Designing a minibinder against an Adhaeribacter phosphohistidine phosphatase

The target, a phosphohistidine phosphatase from Adhaeribacter, has this sequence: MRYHLFICRHAKAENPTFHQADYDRDLTEQGRLEASQAGEWLQQSGHKPDLIVCSSARRTLSTASIIANKINYYQRDILSIRELYDSTKTKLLHYLTKIDKNHSNVLLVGHNPGVSMLIATLCNTNRGNVPTGSVHHLWFEMEEWNQLEYTKTSGYETNIVAS

The starting design is a helical minibinder of 78 residues: MKNYSIEDLKEIIEEPEDLDELMAKIFRMFQDLSEEFQDLFFNLLFEIYLGNLSKPEIEKAFEEFFKEHPEVYEEIFQ

Computed backbone of the complex, before any changes:
């Protein structure tokens, strides 16, 4: 069966300040545009996520929310997961392997370095550090998500324009 | 605001953690930098991770990185 994984690094956020908790930093105006464009790209792909999961940080939730609006995904159905905040590649991968097999199109919105390392691990190729707001579409021929670690990626595409 | 030293980085590199945990600990030193400086650091972490570098190689990679990016060194270590 074909499973689709979309990995997104949150869109551009405000730079850290002394008086604001990192968890609460939100998107810039440019970041909101990036998230909107990511949502448009996803909408045009024809692969609508049936599960959106994100870190509970403000910037990842805001990115997920803007994308969800663009693809007509209910805001209340977004899974905002505290344990994915500043998660390693290993923790992100572990979470993905636990997803119920009835979800065949999953969007994960997370943070660097974890999302860049996760993409590199799953693609088995050097893709470099991924930019904010980028969406990375991987697909797999497998029976369920718990096989993700052992399944070769059948394909890859991204909304990044090559420079 | 946290104050870090180059010795704090060296101590983290020598910890008996797996690479994934090591990189997460090192990233915490950089999380208060601008997104631009964080992206420079992410490129270095990415090289370390894919190369599966040894601890001496990781130390050398950071030495070369700070030589190329002294502005990042000054921002972290004051």
């Amino acid at each position: 069966m074909r499973y689709h994984l979309f990995i997104c690094r949150h869109a551009k956020a405000e730079n850290p300040t002394f008086h604001q908790a990192d968890y609460d930093r939100d998107l810039t105006e440019q970041g909101r545009l990036e998230a909107s464009q990511a949502g448009e790209w996803l909408q045009q792909s024809g692969h609508k996520p049936d599960l959106i999961v994100c870190s509970s940080a403000r910037r990842t939730l805001s990115t997920a929310s803007i994308i969800a609006n663009k693809i007509n995904y209910y805001q209340r159905d977004i899974l905002s997961i505290r344990e994915l905040y500043d998660s390693t590649k290993t923790k992100l991968l572990h979470y993905l392997t636990k997803i119920d097999k009835n979800h065949s199109n999953v969007l994960l919105v997370g943070h660097n370095p974890g999302v860049s390392m996760l993409i590199a691990t799953l693609c088995n190729t050097n893709r470099g550090n991924v930019p904010t707001g980028s969406v990375h579409h991987l697909w797999f021929e497998m029976e369920e998500w718990n096989q993700l670690e052992y399944t070769k990626t059948s394909g890859y595409e991204t909304n990044i324009v090559a420079s | 605001m946290k104050n870090y030293s180059i010795e704090d980085l060296k101590e983290i590199i020598e910890e008996p953690e797996d690479l994934d945990e090591l990189m997460a600990k090192i990233f915490r030193m950089f999380q208060d930098l601008s997104e631009e400086f964080q992206d420079l650091f992410f490129n270095l972490l990415f090289e370390i991770y894919l190369g599966n570098l040894s601890k001496p190689e990781i130390e050398k990679a950071f030495e070369e990185f700070f030589k190329e990016h002294p502005e990042v060194y000054e921002e972290i270590f004051q």

The site on the target includes a charged cluster (R9, D22, R25, R59), a loop carrying P16, T17 and F18, a polar stretch from Y85 to K91, and a partly nonpolar surface around P113 and M117, bordered by N126 and N129. All structures and effects of substitutions here come from computer prediction, not measurement. Each design is made from, and compared with, the best so far, called the baseline. Substitutions are always in the binder.

What does D20N/F27L, in the binder's second helix, do to the starting design? Predicted binding is reduced. D20 originally hydrogen-bonds to the target's T88 and T90, while F27 rests against its P113. The variant cannot be placed reliably on the target, so the cost could lie in the lost charge, the lost aromatic ring, or both.

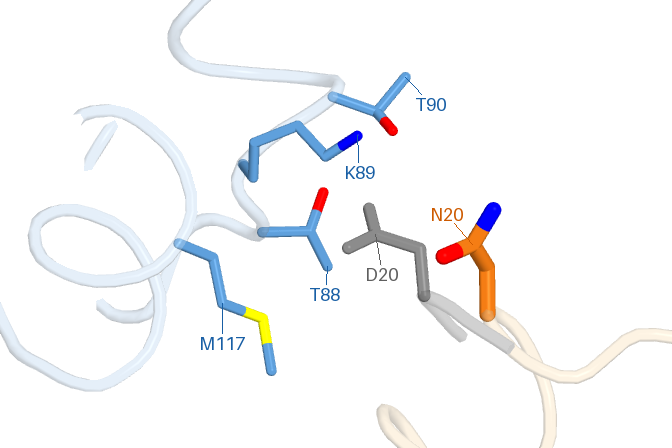
D20N is shown with target T88, K89, T90 and M117, with the old side chain gray, the new one orange and the target's residues blue. Here and below, any dashes link polar atoms that lie close in one sampled model; the description keeps to bonds found in a majority of the models.

How does D20L/N43D fare? It is computed to be unfavorable, with no dependable binding position. Leucine cannot make D20's side-chain hydrogen bonds, whereas N43, in the third helix, only grazes target N129. That makes position 20 the likelier cause, though the pair does not isolate it.

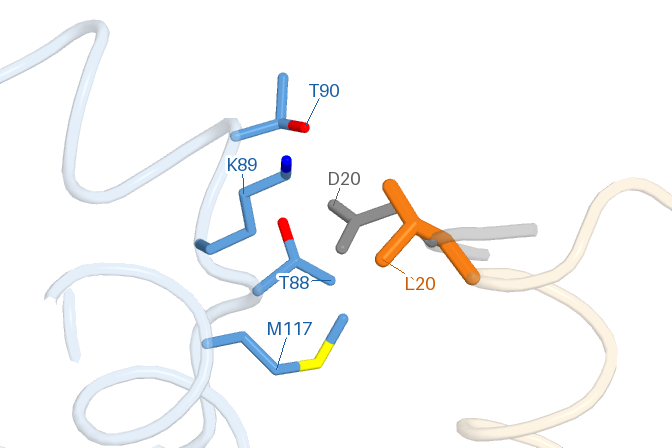
D20L is shown with target T88, K89, T90 and M117.

What follows from A24V/L50V? Predicted binding is greatly improved, and this becomes the baseline. In the second helix, A24 hardly reaches target T88, but valine packs against it, as binder E21 now does too. In the third helix, V50 only brushes target A120 and N126, where leucine leaned on N126. Filling space beside T88 plausibly supplies the gain, although either substitution could contribute.

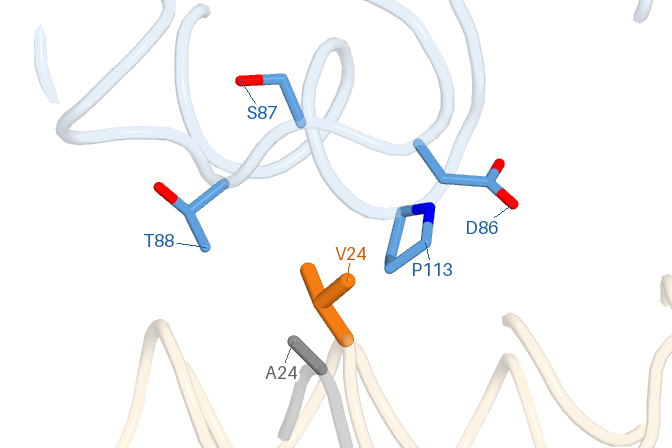
A24V appears with target D86, S87, T88 and P113.

What happens with D20M/F27L? Predicted binding is sharply reduced, and the complex has no trustworthy arrangement. In the baseline, D20 hydrogen-bonds to target T88 and T90 and to the backbone of K89 and T90. Methionine is poorly suited to that role, and losing F27's ring against target P113 may add to the cost.

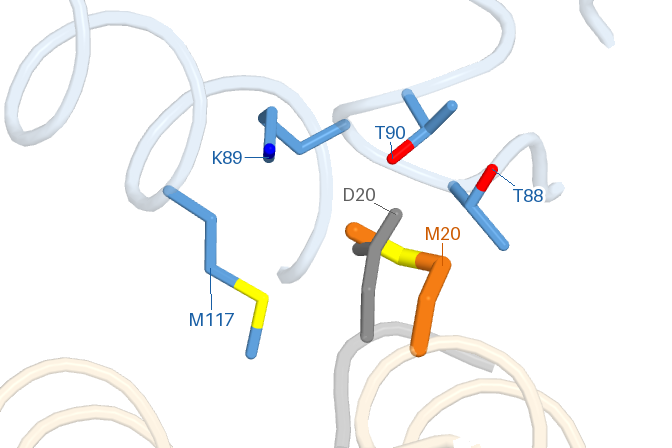
D20M is laid onto the earlier design's pose, beside target T88, K89, T90 and M117.

How does the third helix respond to D39N/F42Y? The pair is computed to be strongly favorable and is carried forward. The binder shifts, and position 39 trades a salt bridge with target R9 for a hydrogen bond to N129. The ring at 42 leaves target R9 and N112, keeps P113, and gains S116, M117, G128 and N129. Tyrosine, a ring with a polar tip, may suit this mixed surface. Elsewhere, binder E21 gains a salt bridge to target K91 and binder V24 reaches target D86 and P113, so the benefit may belong to the whole new fit.

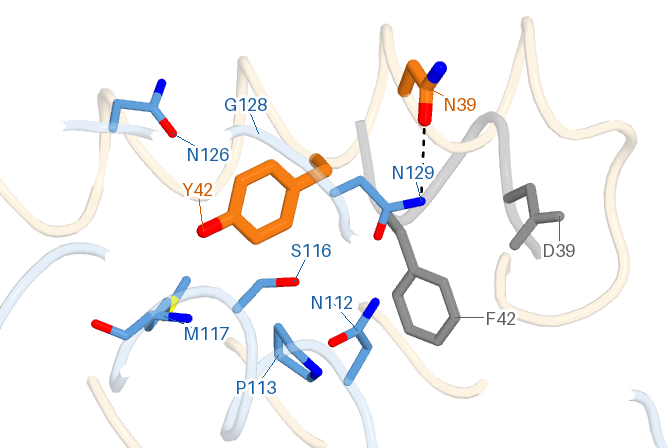
F42Y and D39N are drawn with target N112, P113, S116, M117, N126, G128 and N129.

What is the effect of R28A/N39H? Predicted binding is greatly reduced, and the binder's placement becomes uncertain. Alanine cannot keep the salt bridge from R28, in the second helix, to target D86, and histidine may not reproduce N39's hydrogen bond to target N129. Either loss could matter.

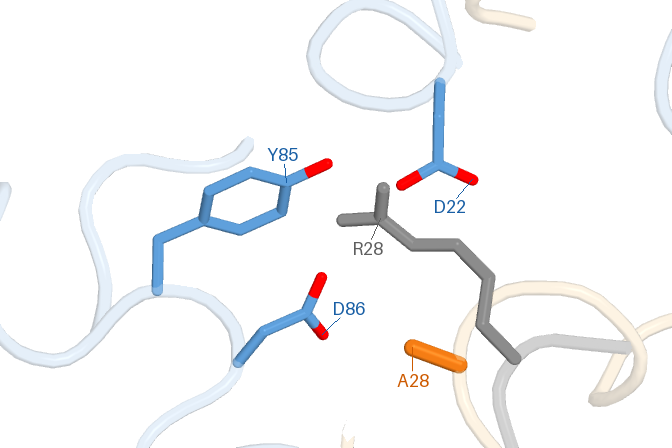
R28A is shown with target D22, Y85 and D86.

And R28K/Q31K? This design is computed to be unfavorable. K28 preserves the salt bridge to target D86. In the following loop, K31 turns a hydrogen bond with target D22 into a salt bridge, but also brings positive charge near target R25 and R59. Repulsion there may outweigh the new pairing. Binder D32 and Q38 also lose their links to target R25 and R9, respectively.

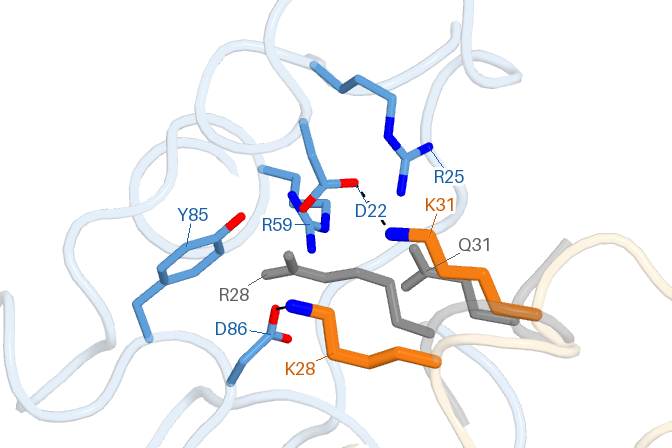
Q31K and R28K appear with target D22, R25, R59, Y85 and D86.

Where does D20S/V24K lead? Predicted binding is much reduced, with no reliable model of the complex. Serine removes the carboxylate that hydrogen-bonds to target T90. Lysine puts a long, charged chain where valine nestles against target D86, T88 and P113, and may be too large for that space.

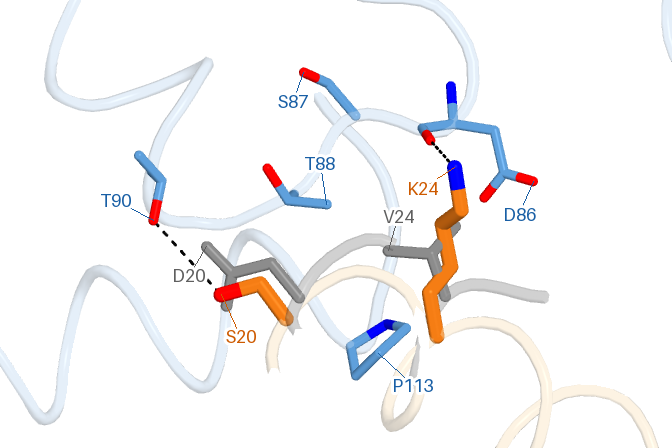
V24K and D20S are shown with target D86, S87, T88, T90 and P113.

What about K2V/Y42K? It is computed to be strongly unfavorable, and no convincing placement emerges. K2, in the N-terminal loop, touches target T17 in the baseline, while Y42 covers the surface around target P113 and M117. Replacing that broad ring with a flexible, charged chain is probably the larger loss.

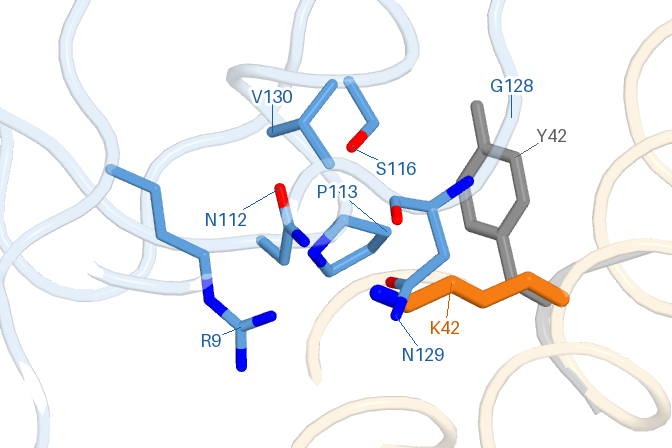
Y42K is laid onto the earlier design's pose, with target R9, N112, P113, S116, G128, N129 and V130.

How does K2L/F27I compare with the baseline? Predicted binding is reduced. L2 loses hold of target T17, and I27 leaves target N112 to lie against D86, T88 and P113. As the binder shifts, its F30 reaches target N112 and P113, but its E21 loses target T88 and K91. Branched isoleucine may seat the helix less well than a flat ring.

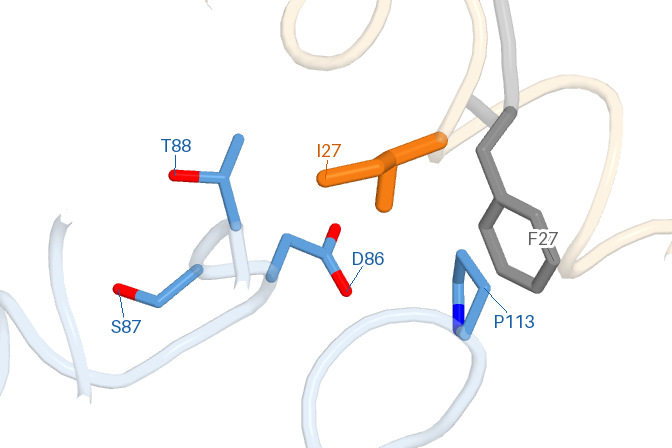
F27I is shown with target D86, S87, T88 and P113, with the old binder laid onto the new pose.

What does N3L/D20E/M23A do? Predicted binding is improved, giving a new baseline. N3 has no lasting contact, whereas leucine lies against target P16, T17 and F18, and binder M1 joins it at F18. E20 keeps the negative charge and the contacts with target T88 and T90, and its longer chain reaches the backbone of K89 and T90. A23 gives up most of methionine's packing on target M117. The gains at 3 and 20 may outweigh that loss, but the effects cannot be separated.

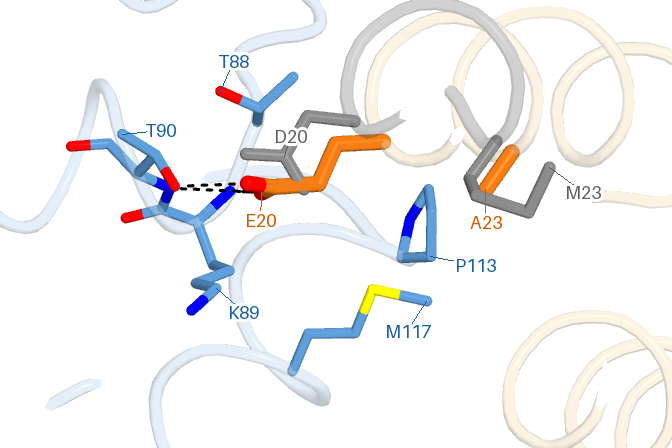
D20E and M23A are drawn with target T88, K89, T90, P113 and M117.

What comes of M1Q/F65L? The pair is computed to be strongly unfavorable. Polar glutamine loses methionine's contact with target F18, and binder L3 comes away from target P16 and F18. This suggests that the nonpolar N-terminal patch matters. Position 65, in the fourth helix, has no stable target contact either way, but could act through the binder's fold.

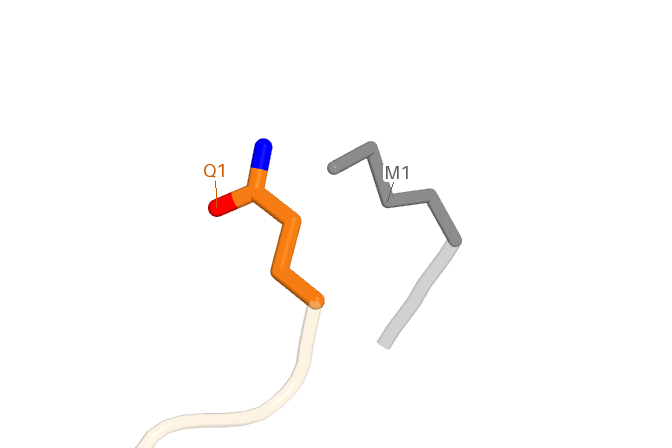
M1Q is shown with the old binder laid onto the new pose and no target residue near enough to draw.

How does I6K/Q31E/F65L turn out? Predicted binding is greatly reduced. E31 forms salt bridges with target R9, R25 and R59 and a hydrogen bond to H10, but sits near the like charge of D22, glutamine's former partner. Positions 6 and 65 make no lasting target contact, yet binder M1 and L3 both lose target F18. Repulsion or a disturbed fold may outweigh the new bridges.

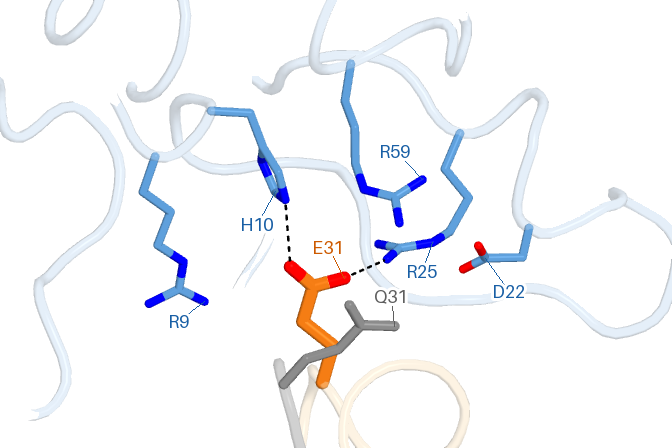
Q31E appears with target R9, H10, D22, R25 and R59.

What is the result of R28K/E68K? Predicted binding is essentially unchanged, so the baseline stays. R28 now pairs with target D22 and hydrogen-bonds to Y85, and lysine keeps both while adding a bridge to D86. Position 68, in the fourth helix, stays out of contact. Either positive side chain seems adequate at 28.

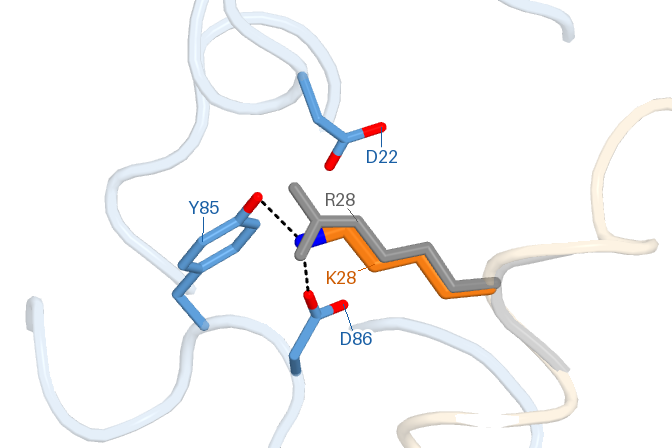
R28K is shown with target D22, Y85 and D86.

And D18E/Q31E? It is computed to be highly unfavorable. Binder loop position 18 has no stable contact before or after. E31 bridges to target R9 and R25 but gives up the hydrogen bonds to D22 and R9, and the binder's N-terminus again releases target P16 and F18. Q31E is suspect on repetition, though it is never tested alone.

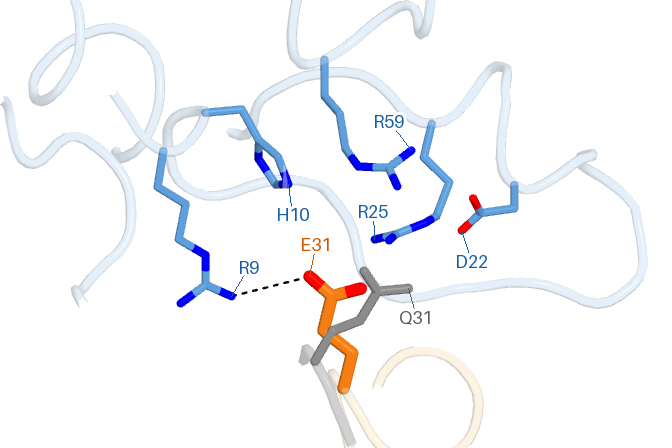
Q31E is drawn with target R9, H10, D22, R25 and R59.

What does N43D/Y49E bring to the third helix? Predicted binding is about unchanged, and neither substitution is kept. Position 43 remains off the target. E49 replaces tyrosine's hydrogen bond to target K89 with a salt bridge, while binder E20 swaps its bond to that lysine's backbone for a bridge too. These look like even trades.

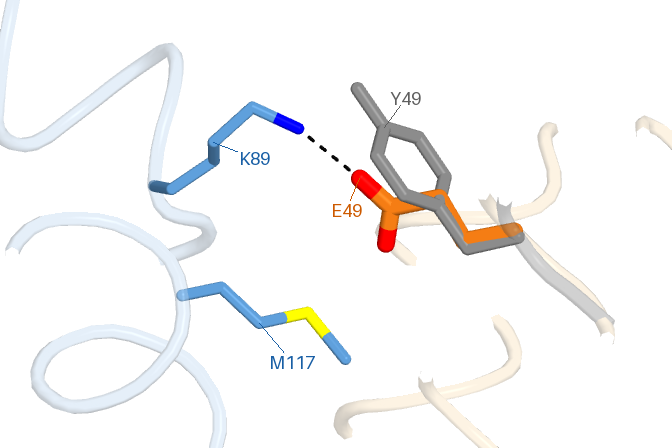
Y49E appears with target K89 and M117.

How does E21L/F46Y fare? Predicted binding is sharply reduced. Leucine still touches target T88 but cannot form the salt bridge to K91. Y46 keeps phenylalanine's contact with target N126, adding A120, T125 and a hydrogen bond to the N126 backbone. Meanwhile, the binder's N-terminus loses target P16 and F18. The losses apparently outweigh the added contacts, though which substitution is responsible is unresolved.

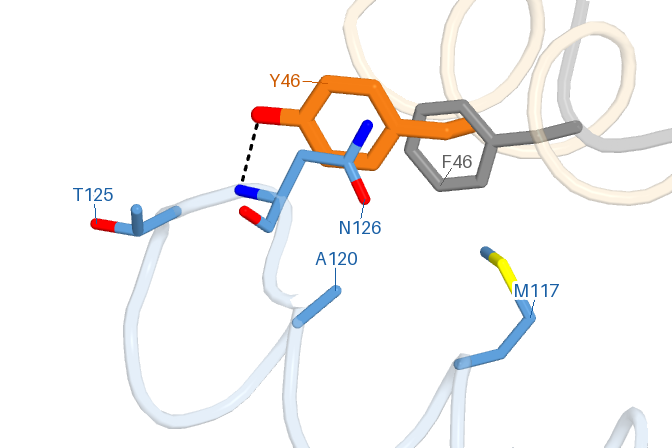
F46Y is shown with target M117, A120, T125 and N126.

The best design overall carries N3L/D20E/M23A/A24V/D39N/F42Y/L50V, with a confidently modelled interface and predicted binding greatly improved over the start: MKLYSIEDLKEIIEEPEDLEELAVKIFRMFQDLSEEFQNLFYNLLFEIYVGNLSKPEIEKAFEEFFKEHPEVYEEIFQ

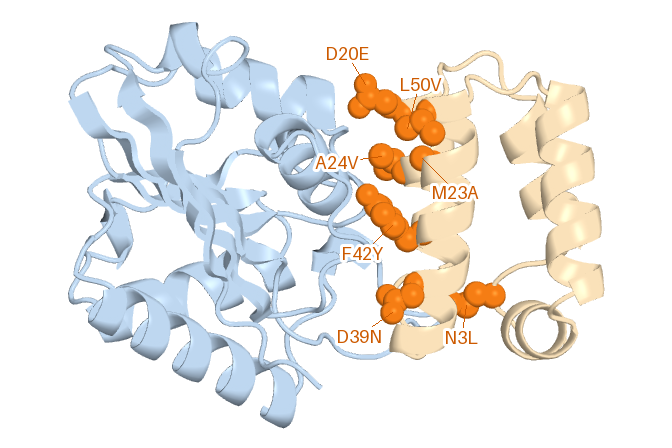
The final complex is shown with the target pale blue, the binder pale orange and the side chains that differ from the start as orange spheres.

Because the substitutions come in groups, the lessons for single positions are inferences. In the binder's second helix, the predictions favor acidic residues at 20 and 21, facing target T88 to K91, a compact nonpolar residue at 24 and phenylalanine at 27 against target P113, and a positive charge at 28 near target D22 and D86. In the third helix, they favor asparagine at 39 together with tyrosine at 42, which spans the target surface from P113 to N129, while 49 accepts tyrosine or glutamate beside target K89. They also favor nonpolar residues at 1 and 3 against target F18, and neutral glutamine at 31, where the target presents both charges.

The predictions argue against removing the acid at 20 or 21, charging position 31, placing lysine at 24 or 42, and gaining new contacts at the expense of the N-terminal packing on target P16 and F18.